The binder covers a surface made mostly of loops on a SnoaL-like domain-containing protein. A proline-rich stretch, which runs through a short strand and ends at an arginine, lies against both chains of an antibody Fv, while the target's C-terminal tail presents an aspartate and a leucine to the heavy chain.

The target sequence is: MIDREALERLDDARLAAWDTHRIDAFVDLLADDFVLRDTTVGAPITTRAGAREYVEAWLTALPDMRIRRTSRLVDDDDGAVAAEVEFTGTHTGPMAVGSTQVPPTGRTVVGRGAYFARVKDGRFVELSIHPDLAGIMTQLDLMP

The starting Fv is: VH: QVQLQESGPGLVKPSQTLSLTCSFSGFSLSTSGISVGWIRQPSGKGLEWLAYIARDDLKHYNPSLKSRLTISKDTSKNQVSLKITSVTAADTAVYFCARAEFMIPDYWGQGTLVTVSS VL: DIQMTQSTSSLSASVGDRVTITCRASQRIWNLLAWYQQKPGKAVKLLIYYADKLQSGVPSRFSGSGSGTDYTLTISSLQQEDFATYFCQQLATIPFTFGQGTKLEIK

The predicted pose of the binder on its target:
Amino acid sequence: MIDREALERLDDARLAAWDTHRIDAFVDLLADDFVLRDTTVGAPITTRAGAREYVEAWLTALPDMRIRRTSRLVDDDDGAVAAEVEFTGTHTGPMAVGSTQVPPTGRTVVGRGAYFARVKDGRFVELSIHPDLAGIMTQLDLMP
Amino acid sequence: QVQLQESGPGLVKPSQTLSLTCSFSGFSLSTSGISVGWIRQPSGKGLEWLAYIARDDLKHYNPSLKSRLTISKDTSKNQVSLKITSVTAADTAVYFCARAEFMIPDYWGQGTLVTVSS
Amino acid sequence: DIQMTQSTSSLSASVGDRVTITCRASQRIWNLLAWYQQKPGKAVKLLIYYADKLQSGVPSRFSGSGSGTDYTLTISSLQQEDFATYFCQQLATIPFTFGQGTKLEIK
């Protein structure tokens, strides 16, 4: 069990690390035994190096990314957060799509997604991230 | 079948504006992921990417030439045009029109020679 | 700008030879590299995209490989119609720059 305010502060810090592009600040919030899942990535990420590369891939594609939470549900009994986000960016670098990379389109995107997070002992042990990839690809004119 | 054909003036005097038109068939610029653009090749030299225009009028220019380039389209006529202002002898080249699918130029025209000379 | 270097400007070979042409980028390009064939008086032809994907209609004797900054076009058994100039292009960053070209000539 974690104090609600402490859980909210941890989740705020995690999102702020993304919003300010501080990759090490994000990685430092992960527990040693963390699991990060993103529905657009084929396998769970369980290493700090993998987590760093995951953030770097998003920031390579959208170097000016900004992200904010638009809703949040908190279960402080279980140390859990569920939330919706909105992020913006300009696609000016290579973007990973499946097993390939696509060239920069120069288009702006207003992407949406959801995440589920679980905290234990002041660190994130689980992150499950659900970007609206179809919405992103449609806005980037990358849908066949 | 995809085809692109360049049309240009052949000869342009220095300081004037070079105007090029690309007429294409076998695809529509209104198709998702499609852009049309221009690449040039000065005599005995390599290829230089100039510009793309997408179906929603989003434009990309080579930054070294951006102040002199204007790309435009007429989707209903299947045409894309390029203007280059204030031309010099350095603008003498074969100019190619190309279709790009997801930014990759997969079909090219045969090119049109433009010579800048007094 | 990303500079693309094809260190060999001209290469002589015979029909049936295995030929490799190299291309180096000044920085990482994430396999966003294309190979083109240019013959005098003809439209430029896309051969390979995304470093290793064969364009539809291109003979299977053409292949691409590489990663990071170093990329290779291979023709496994050279045919008469393959004598041409070959260019690479990076598609990672605008401007989408080309290599200087490698002219493949009959030995």
């Amino acid at each position: 069990m974690i104090d609600r305010e402490a859980l909210e502060r941890l989740d705020d810090a995690r999102l702020a690390a993304w919003d300010t592009h501080r990759i090490d600040a994000f990685v430092d919030l992960l527990a040693d035994d963390f699991v990060l899942r993103d529905t657009t990535v084929g396998a769970p990420i369980t290493t700090r190096a993998g987590a760093r590369e995951y953030v770097e891939a998003w920031l390579t594609a959208l170097p000016d990314m900004r992200i904010r939470r638009t809703s949040r549900l908190v279960d402080d009994d279980d140390g859990a957060v569920a939330a919706e986000v909105e992020f913006t960016g300009t696609h000016t670098g290579p973007m990973a799509v499946g097993s390939t990379q696509v060239p920069p389109t120069g288009r702006t995107v207003v992407g949406r997604g959801a995440y589920f997070a679980r905290v234990k002992d002041g660190r994130f042990v689980e992150l499950s991230i659900h970007p609206d990839l179809a919405g992103i690809m449609t806005q980037l004119d990358l849908m066949p | 079948q995809v085809q692109l054909q360049e049309s240009g003036p052949g000869l342009v005097k220095p300081s004037q504006t070079l105007s090029l038109t690309c007429s294409f068939s076998g695809f529509s610029l209104s198709t998702s992921g499609i852009s049309v653009g221009w690449i040039r090749q000065p005599s005995g030299k390599g290829l230089e990417w100039l510009a793309y225009i997408a179906r929603d009028d989003l434009k990309h220019y080579n930054p070294s030439l951006k102040s002199r380039l204007t790309i435009s389209k007429d989707t209903s006529k299947n045409q894309v045009s390029l203007k280059i202002t204030s031309v010099t002898a350095a603008d003498t080249a074969v100019y190619f029109c190309a279709r790009a699918e997801f930014m990759i130029p997969d079909y090219w025209g045969q090119g049109t020679l433009v010579t800048v000379s007094s | 700008d990303i500079q693309m270097t094809q260190s060999t400007s001209s290469l002589s070979a015979s029909v049936g030879d295995r030929v490799t042409i190299t291309c180096r980028a000044s920085q990482r390009i994430w396999n966003l590299l294309a190979w083109y064939q240019q013959k005098p008086g003809k439209a430029v032809k896309l051969l390979i995209y995304y470093a290793d994907k064969l364009q539809s209609g291109v003979p299977s004797r053409f292949s691409g490989s590489g990663s990071g900054t170093d990329y290779t076009l291979t023709i496994s058994s050279l045919q008469q119609e393959d004598f041409a100039t070959y260019f690479c292009q990076q598609l990672a960053t605008i401007p989408f720059t080309f290599g200087q070209g490698t002219k493949l000539e009959i030995k």

Numbering is sequential along each chain and follows no antibody scheme. At the start, heavy R55 and D56 form salt bridges with target D141 and R107, respectively, and light W30, L32, L91 and F96 cover the region around target P94, P103 and P104. Each trial alters the incumbent, the best design so far, and is compared with it. All structures and outcomes are computed, not measured experimentally.

Trial 1 introduces heavy S32F/G33H in CDR-H1, and the modelled interface deteriorates. The serine hydrogen-bonds to target D141 and the M143 backbone, whereas phenylalanine lies along the tail from D141 to P144 without either bond. Histidine keeps the glycine's backbone hydrogen bond to target D141. Lost polar contacts or added bulk could be responsible, but the paired substitutions cannot be separated here.

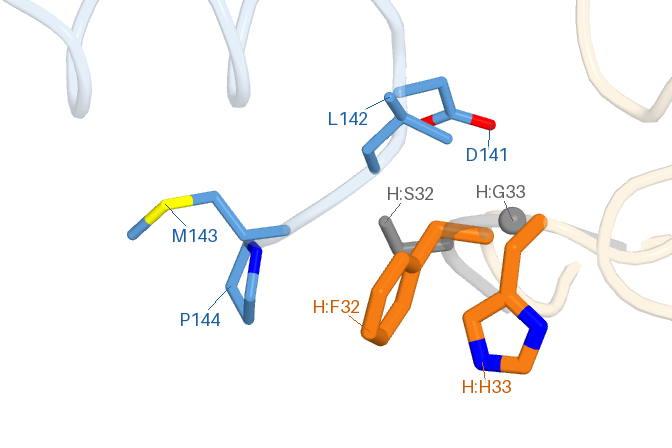
Heavy S32F/G33H beside target D141 to P144, with old side chains in gray, new ones in orange and target residues in blue. In every panel, a dashed line is a polar contact in that particular model; the description keeps to bonds found in a majority of the models.

Trial 2 combines heavy F102L in CDR-H3 with light W30Y in CDR-L1, leaving computed binding about level. Leucine only grazes target L142, on which the phenylalanine rests. Tyrosine keeps the tryptophan's contacts with target P94 and Q101 but loses T60. Neither original ring seems indispensable, though the incumbent stays.

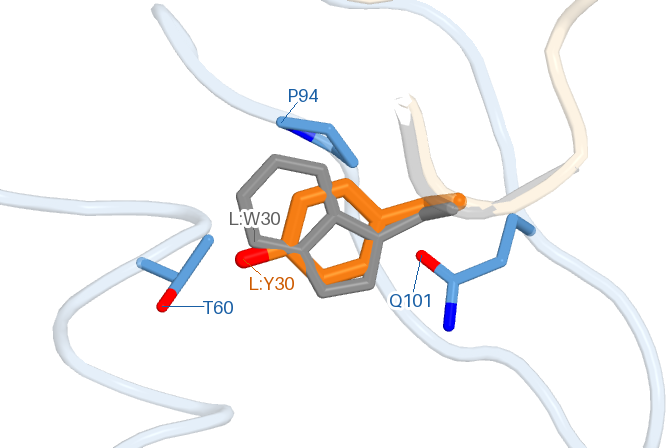
Light W30Y with target T60, P94 and Q101.

In trial 3, light A92Q in CDR-L3 is predicted to impair binding severely. The alanine lightly brushes target T92, G93, P94 and P104, and with glutamine the complex cannot be modelled reliably. Those faint contacts may mark a confined space with room for little more than a methyl group.

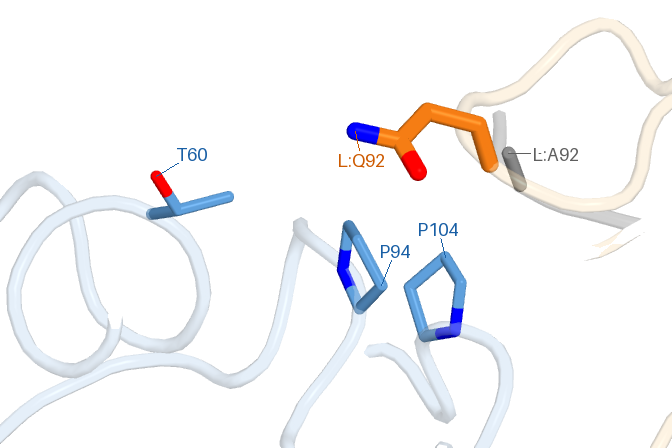
Light A92Q with target T60, P94 and P104.

Trial 4, light L32F in CDR-L1, underperforms in silico. Both side chains sit against target P94 and Q101 to P103, but their neighbours respond: light W30 loses its packing with target Q101, while light Y50 gains packing and a hydrogen bond there. Heavy S32 also gains a bond to the target D141 backbone. The ring may disturb the local fit, although the contacts do not clearly explain the decline.

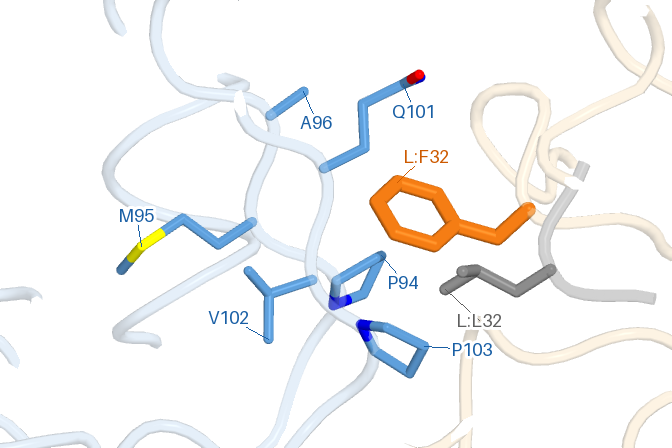
Light L32F with target P94 to A96 and Q101 to P103.

Trial 5 pairs heavy S32R with light W30H, and predicted binding is essentially unchanged. Arginine forms a salt bridge with target D141 in place of the serine's hydrogen bond, and bonds to the backbone of P144 as well as M143. Histidine retains target P94 and Q101 but gives up T60. The effects may cancel or both be small, and neither substitution is kept.

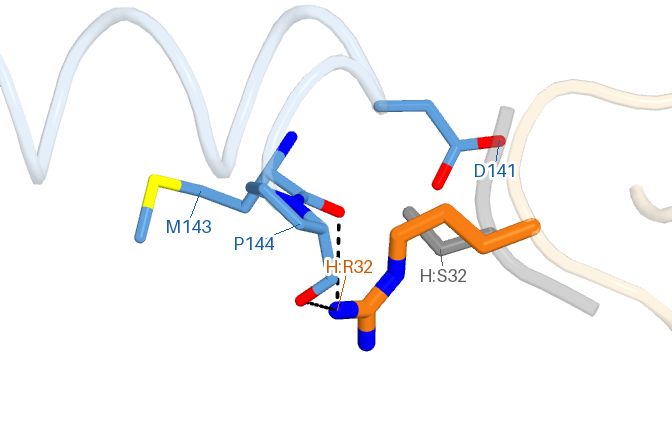
Heavy S32R with target D141, M143 and P144.

With heavy M103Y in CDR-H3, trial 6 sends computed binding down. Methionine lies against target P103 and T105, whereas tyrosine shifts to P104 and T105 and hydrogen-bonds to the T105 backbone. The new bond apparently does not repay the loss of target P103 or the cost of accommodating a rigid ring.

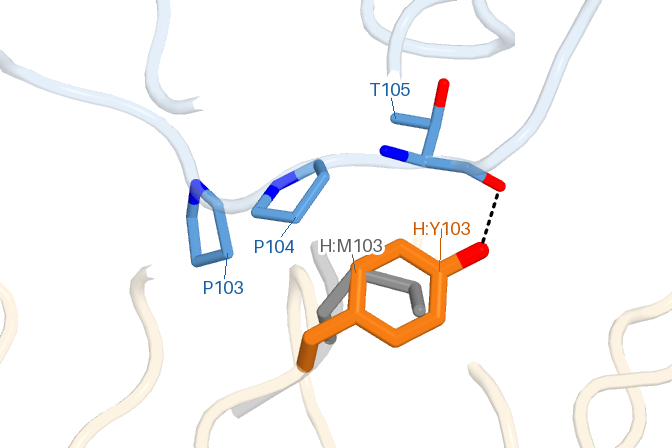
Heavy M103Y with target P103, P104 and T105.

Trial 7 makes heavy D56N in CDR-H2, which is predicted to impair binding. The salt bridge to target R107 disappears, and asparagine finds no lasting contact in its place. Because the amide is nearly the size of the carboxylate, the missing charge is the likely cause.

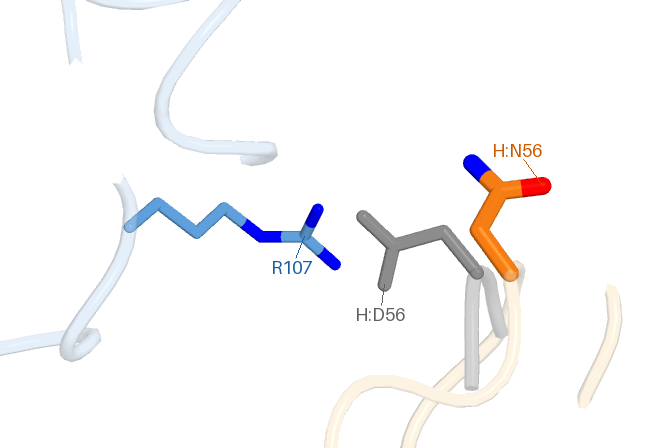
Heavy D56N with target R107.

Heavy S32L, in trial 8, performs on a par with the incumbent in silico and is not retained. Leucine trades the serine's hydrogen bonds for packing along target D141 to P144, and the backbone of heavy G33 loses its bond to D141. Packing can seemingly stand in for polar contacts here, so the decline in trial 1 more probably reflects the phenylalanine ring, the neighbouring histidine, or both.

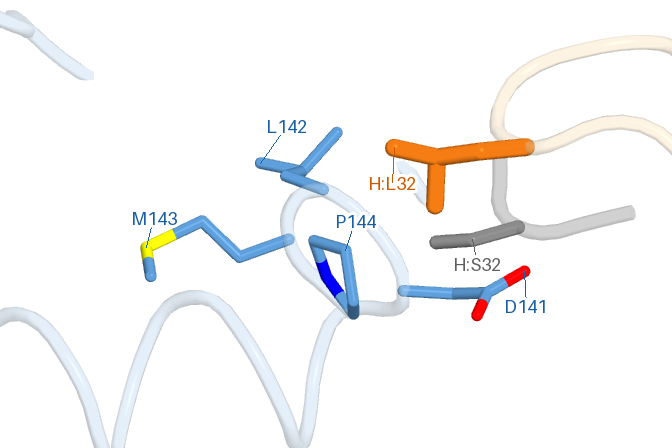
Heavy S32L with target D141 to P144.

Trial 9 joins heavy A54E in CDR-H2 to light L32I, and the modelled interface deteriorates sharply. In the incumbent, the alanine just reaches target R107 and the leucine covers target P94 and Q101 to P103. The variant has no dependable bound arrangement, so its contacts cannot be read. Glutamate might crowd the interface despite the nearby positive charge, or the β-branched isoleucine might fit poorly.

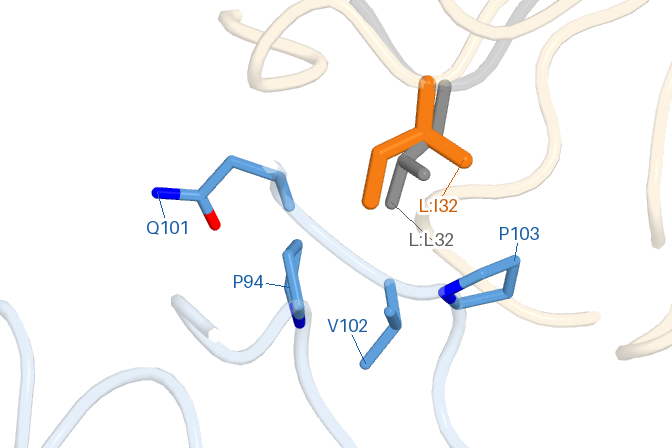
Light L32I with target P94 and Q101 to P103.

In trial 10, light F96Y in CDR-L3 lowers computed binding. Phenylalanine rests against target P104, which tyrosine scarcely meets. The added hydroxyl plausibly displaces the ring from this nonpolar contact.

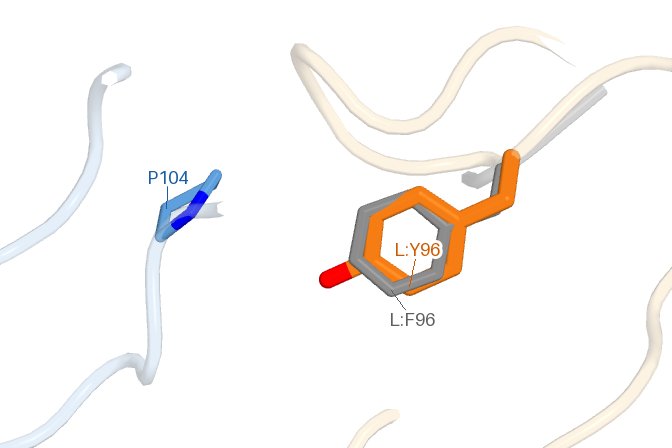
Light F96Y with target P104.

Trial 11, light A92M, underperforms by a wide margin in silico. The alanine's slight contacts around target P94 and P104 again give way to a complex that cannot be placed with confidence. Since polar glutamine and nonpolar methionine fare alike, size is the probable constraint.

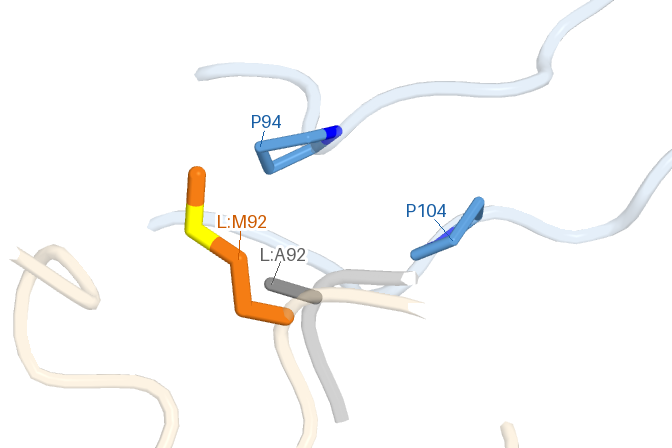
Light A92M with target P94 and P104.

Trial 12 introduces heavy L58F in CDR-H2, and the modelled interface improves. Leucine contacts target R107 alone, while phenylalanine extends over G106 as well. A flat ring is well suited to lying against an arginine and the exposed backbone of a glycine, which may account for the gain. Elsewhere, heavy G33 acquires a hydrogen bond between its backbone and that of target D141. This variant replaces the starting design as the incumbent.

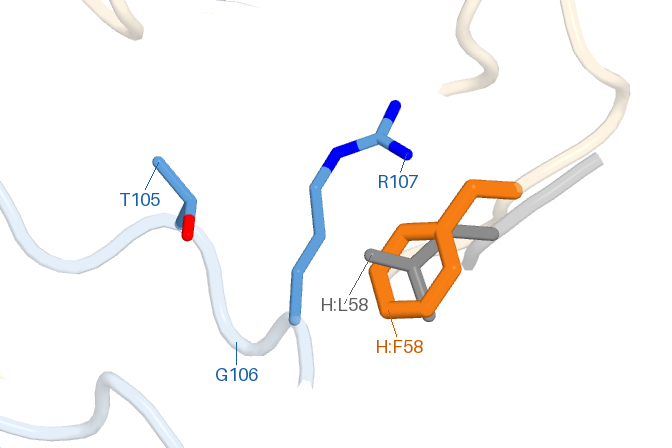
Heavy L58F with target T105, G106 and R107.

Trial 13 adds heavy D56E/F102M to that background, and computed binding goes down. Methionine preserves the contact with target L142, and heavy R55 gains packing against target D141, but glutamate only skims target R107 and the salt bridge is lost. Together with trial 7, this suggests that the bridge needs aspartate's length as well as its charge, although a cost from methionine cannot be excluded.

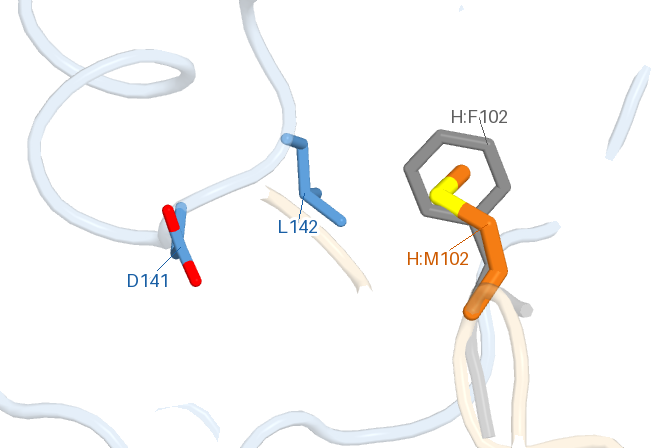
Heavy F102M with target D141 and L142.

Heavy F102I, in trial 14, outperforms the incumbent in silico and is carried forward. Isoleucine meets target L142 as phenylalanine does. Meanwhile, heavy G33 loses its original hydrogen bond to target D141, and heavy D56 comes close to the like charge of that same aspartate. Neither change looks favorable, so the contacts leave the gain unexplained.

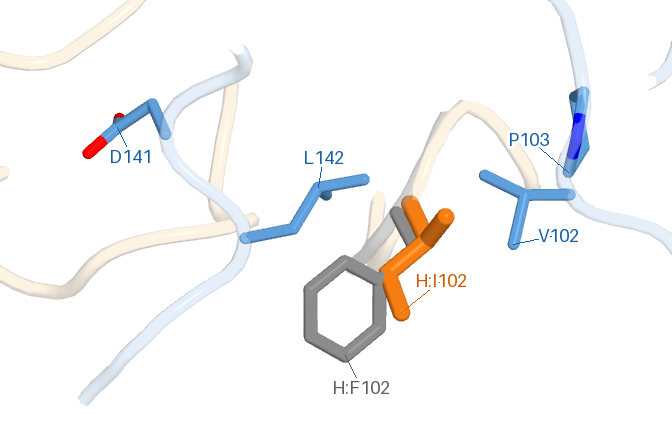
Heavy F102I with target V102, P103, D141 and L142.

Trial 15 makes heavy H60L/M103Q, in CDR-H2 and CDR-H3, and the pair is predicted to improve binding. Leucine gives up the histidine's packing and hydrogen bond at target T105, remaining only marginally in contact. Glutamine keeps the methionine's contacts, adds target P104 and hydrogen-bonds to the backbone of P103 and P104. New packing also appears between heavy S32 and target L142, light Y50 and target P103, and light I94 and target P104. An amide can donate to proline carbonyls, which makes glutamine a plausible contributor, but neither substitution is tested alone. Both are kept.

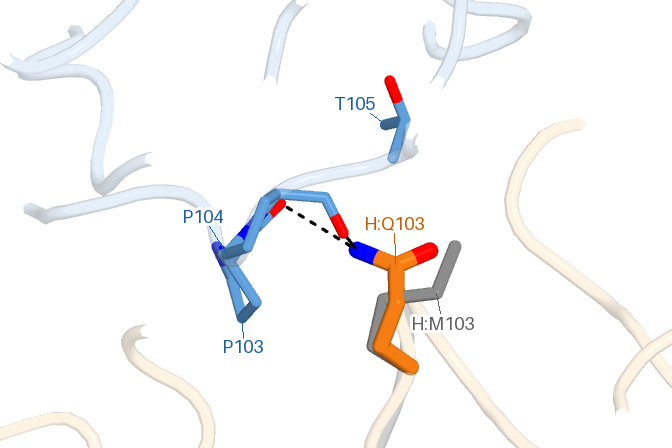
Heavy M103Q with target P103, P104 and T105.

The best design overall carries heavy L58F/H60L/F102I/M103Q with an unchanged light chain. It far outperforms the start in silico, and its interface is predicted with confidence.

Its sequence is: VH: QVQLQESGPGLVKPSQTLSLTCSFSGFSLSTSGISVGWIRQPSGKGLEWLAYIARDDFKLYNPSLKSRLTISKDTSKNQVSLKITSVTAADTAVYFCARAEIQIPDYWGQGTLVTVSS VL: DIQMTQSTSSLSASVGDRVTITCRASQRIWNLLAWYQQKPGKAVKLLIYYADKLQSGVPSRFSGSGSGTDYTLTISSLQQEDFATYFCQQLATIPFTFGQGTKLEIK

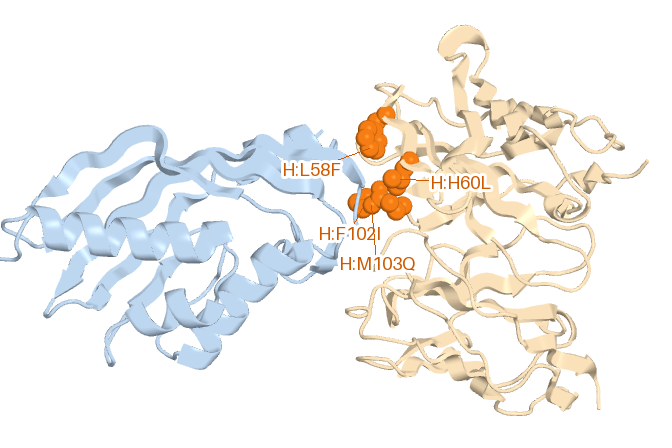
The final complex, with the target in pale blue, the binder in pale orange and the side chains of heavy L58F/H60L/F102I/M103Q as orange spheres.

Against this target, the predictions favor close packing over the prolines alongside salt bridges to the charged residues. Target R107 is best served by aspartate at heavy 56 and an aromatic ring at heavy 58. At the tail, heavy R55 pairs with target D141, supported by the backbone of heavy G33, and isoleucine is the preferred residue tried at heavy 102, against target L142. Over the proline-rich stretch, the models favor leucine at light 32 and phenylalanine at light 96, with further packing from light W30, Y50, L91 and I94. They also favor a glutamine at heavy 103 that reaches the target backbone, at least when accompanied by leucine at heavy 60. Heavy 32 and light 30 appear more tolerant.

The predictions argue most strongly against a long side chain at light 92 and against heavy A54E combined with light L32I. They also disfavor phenylalanine at light 32, tyrosine at heavy 103 or light 96, paired rings at heavy 32 and 33, and changes that break the salt bridge to target R107.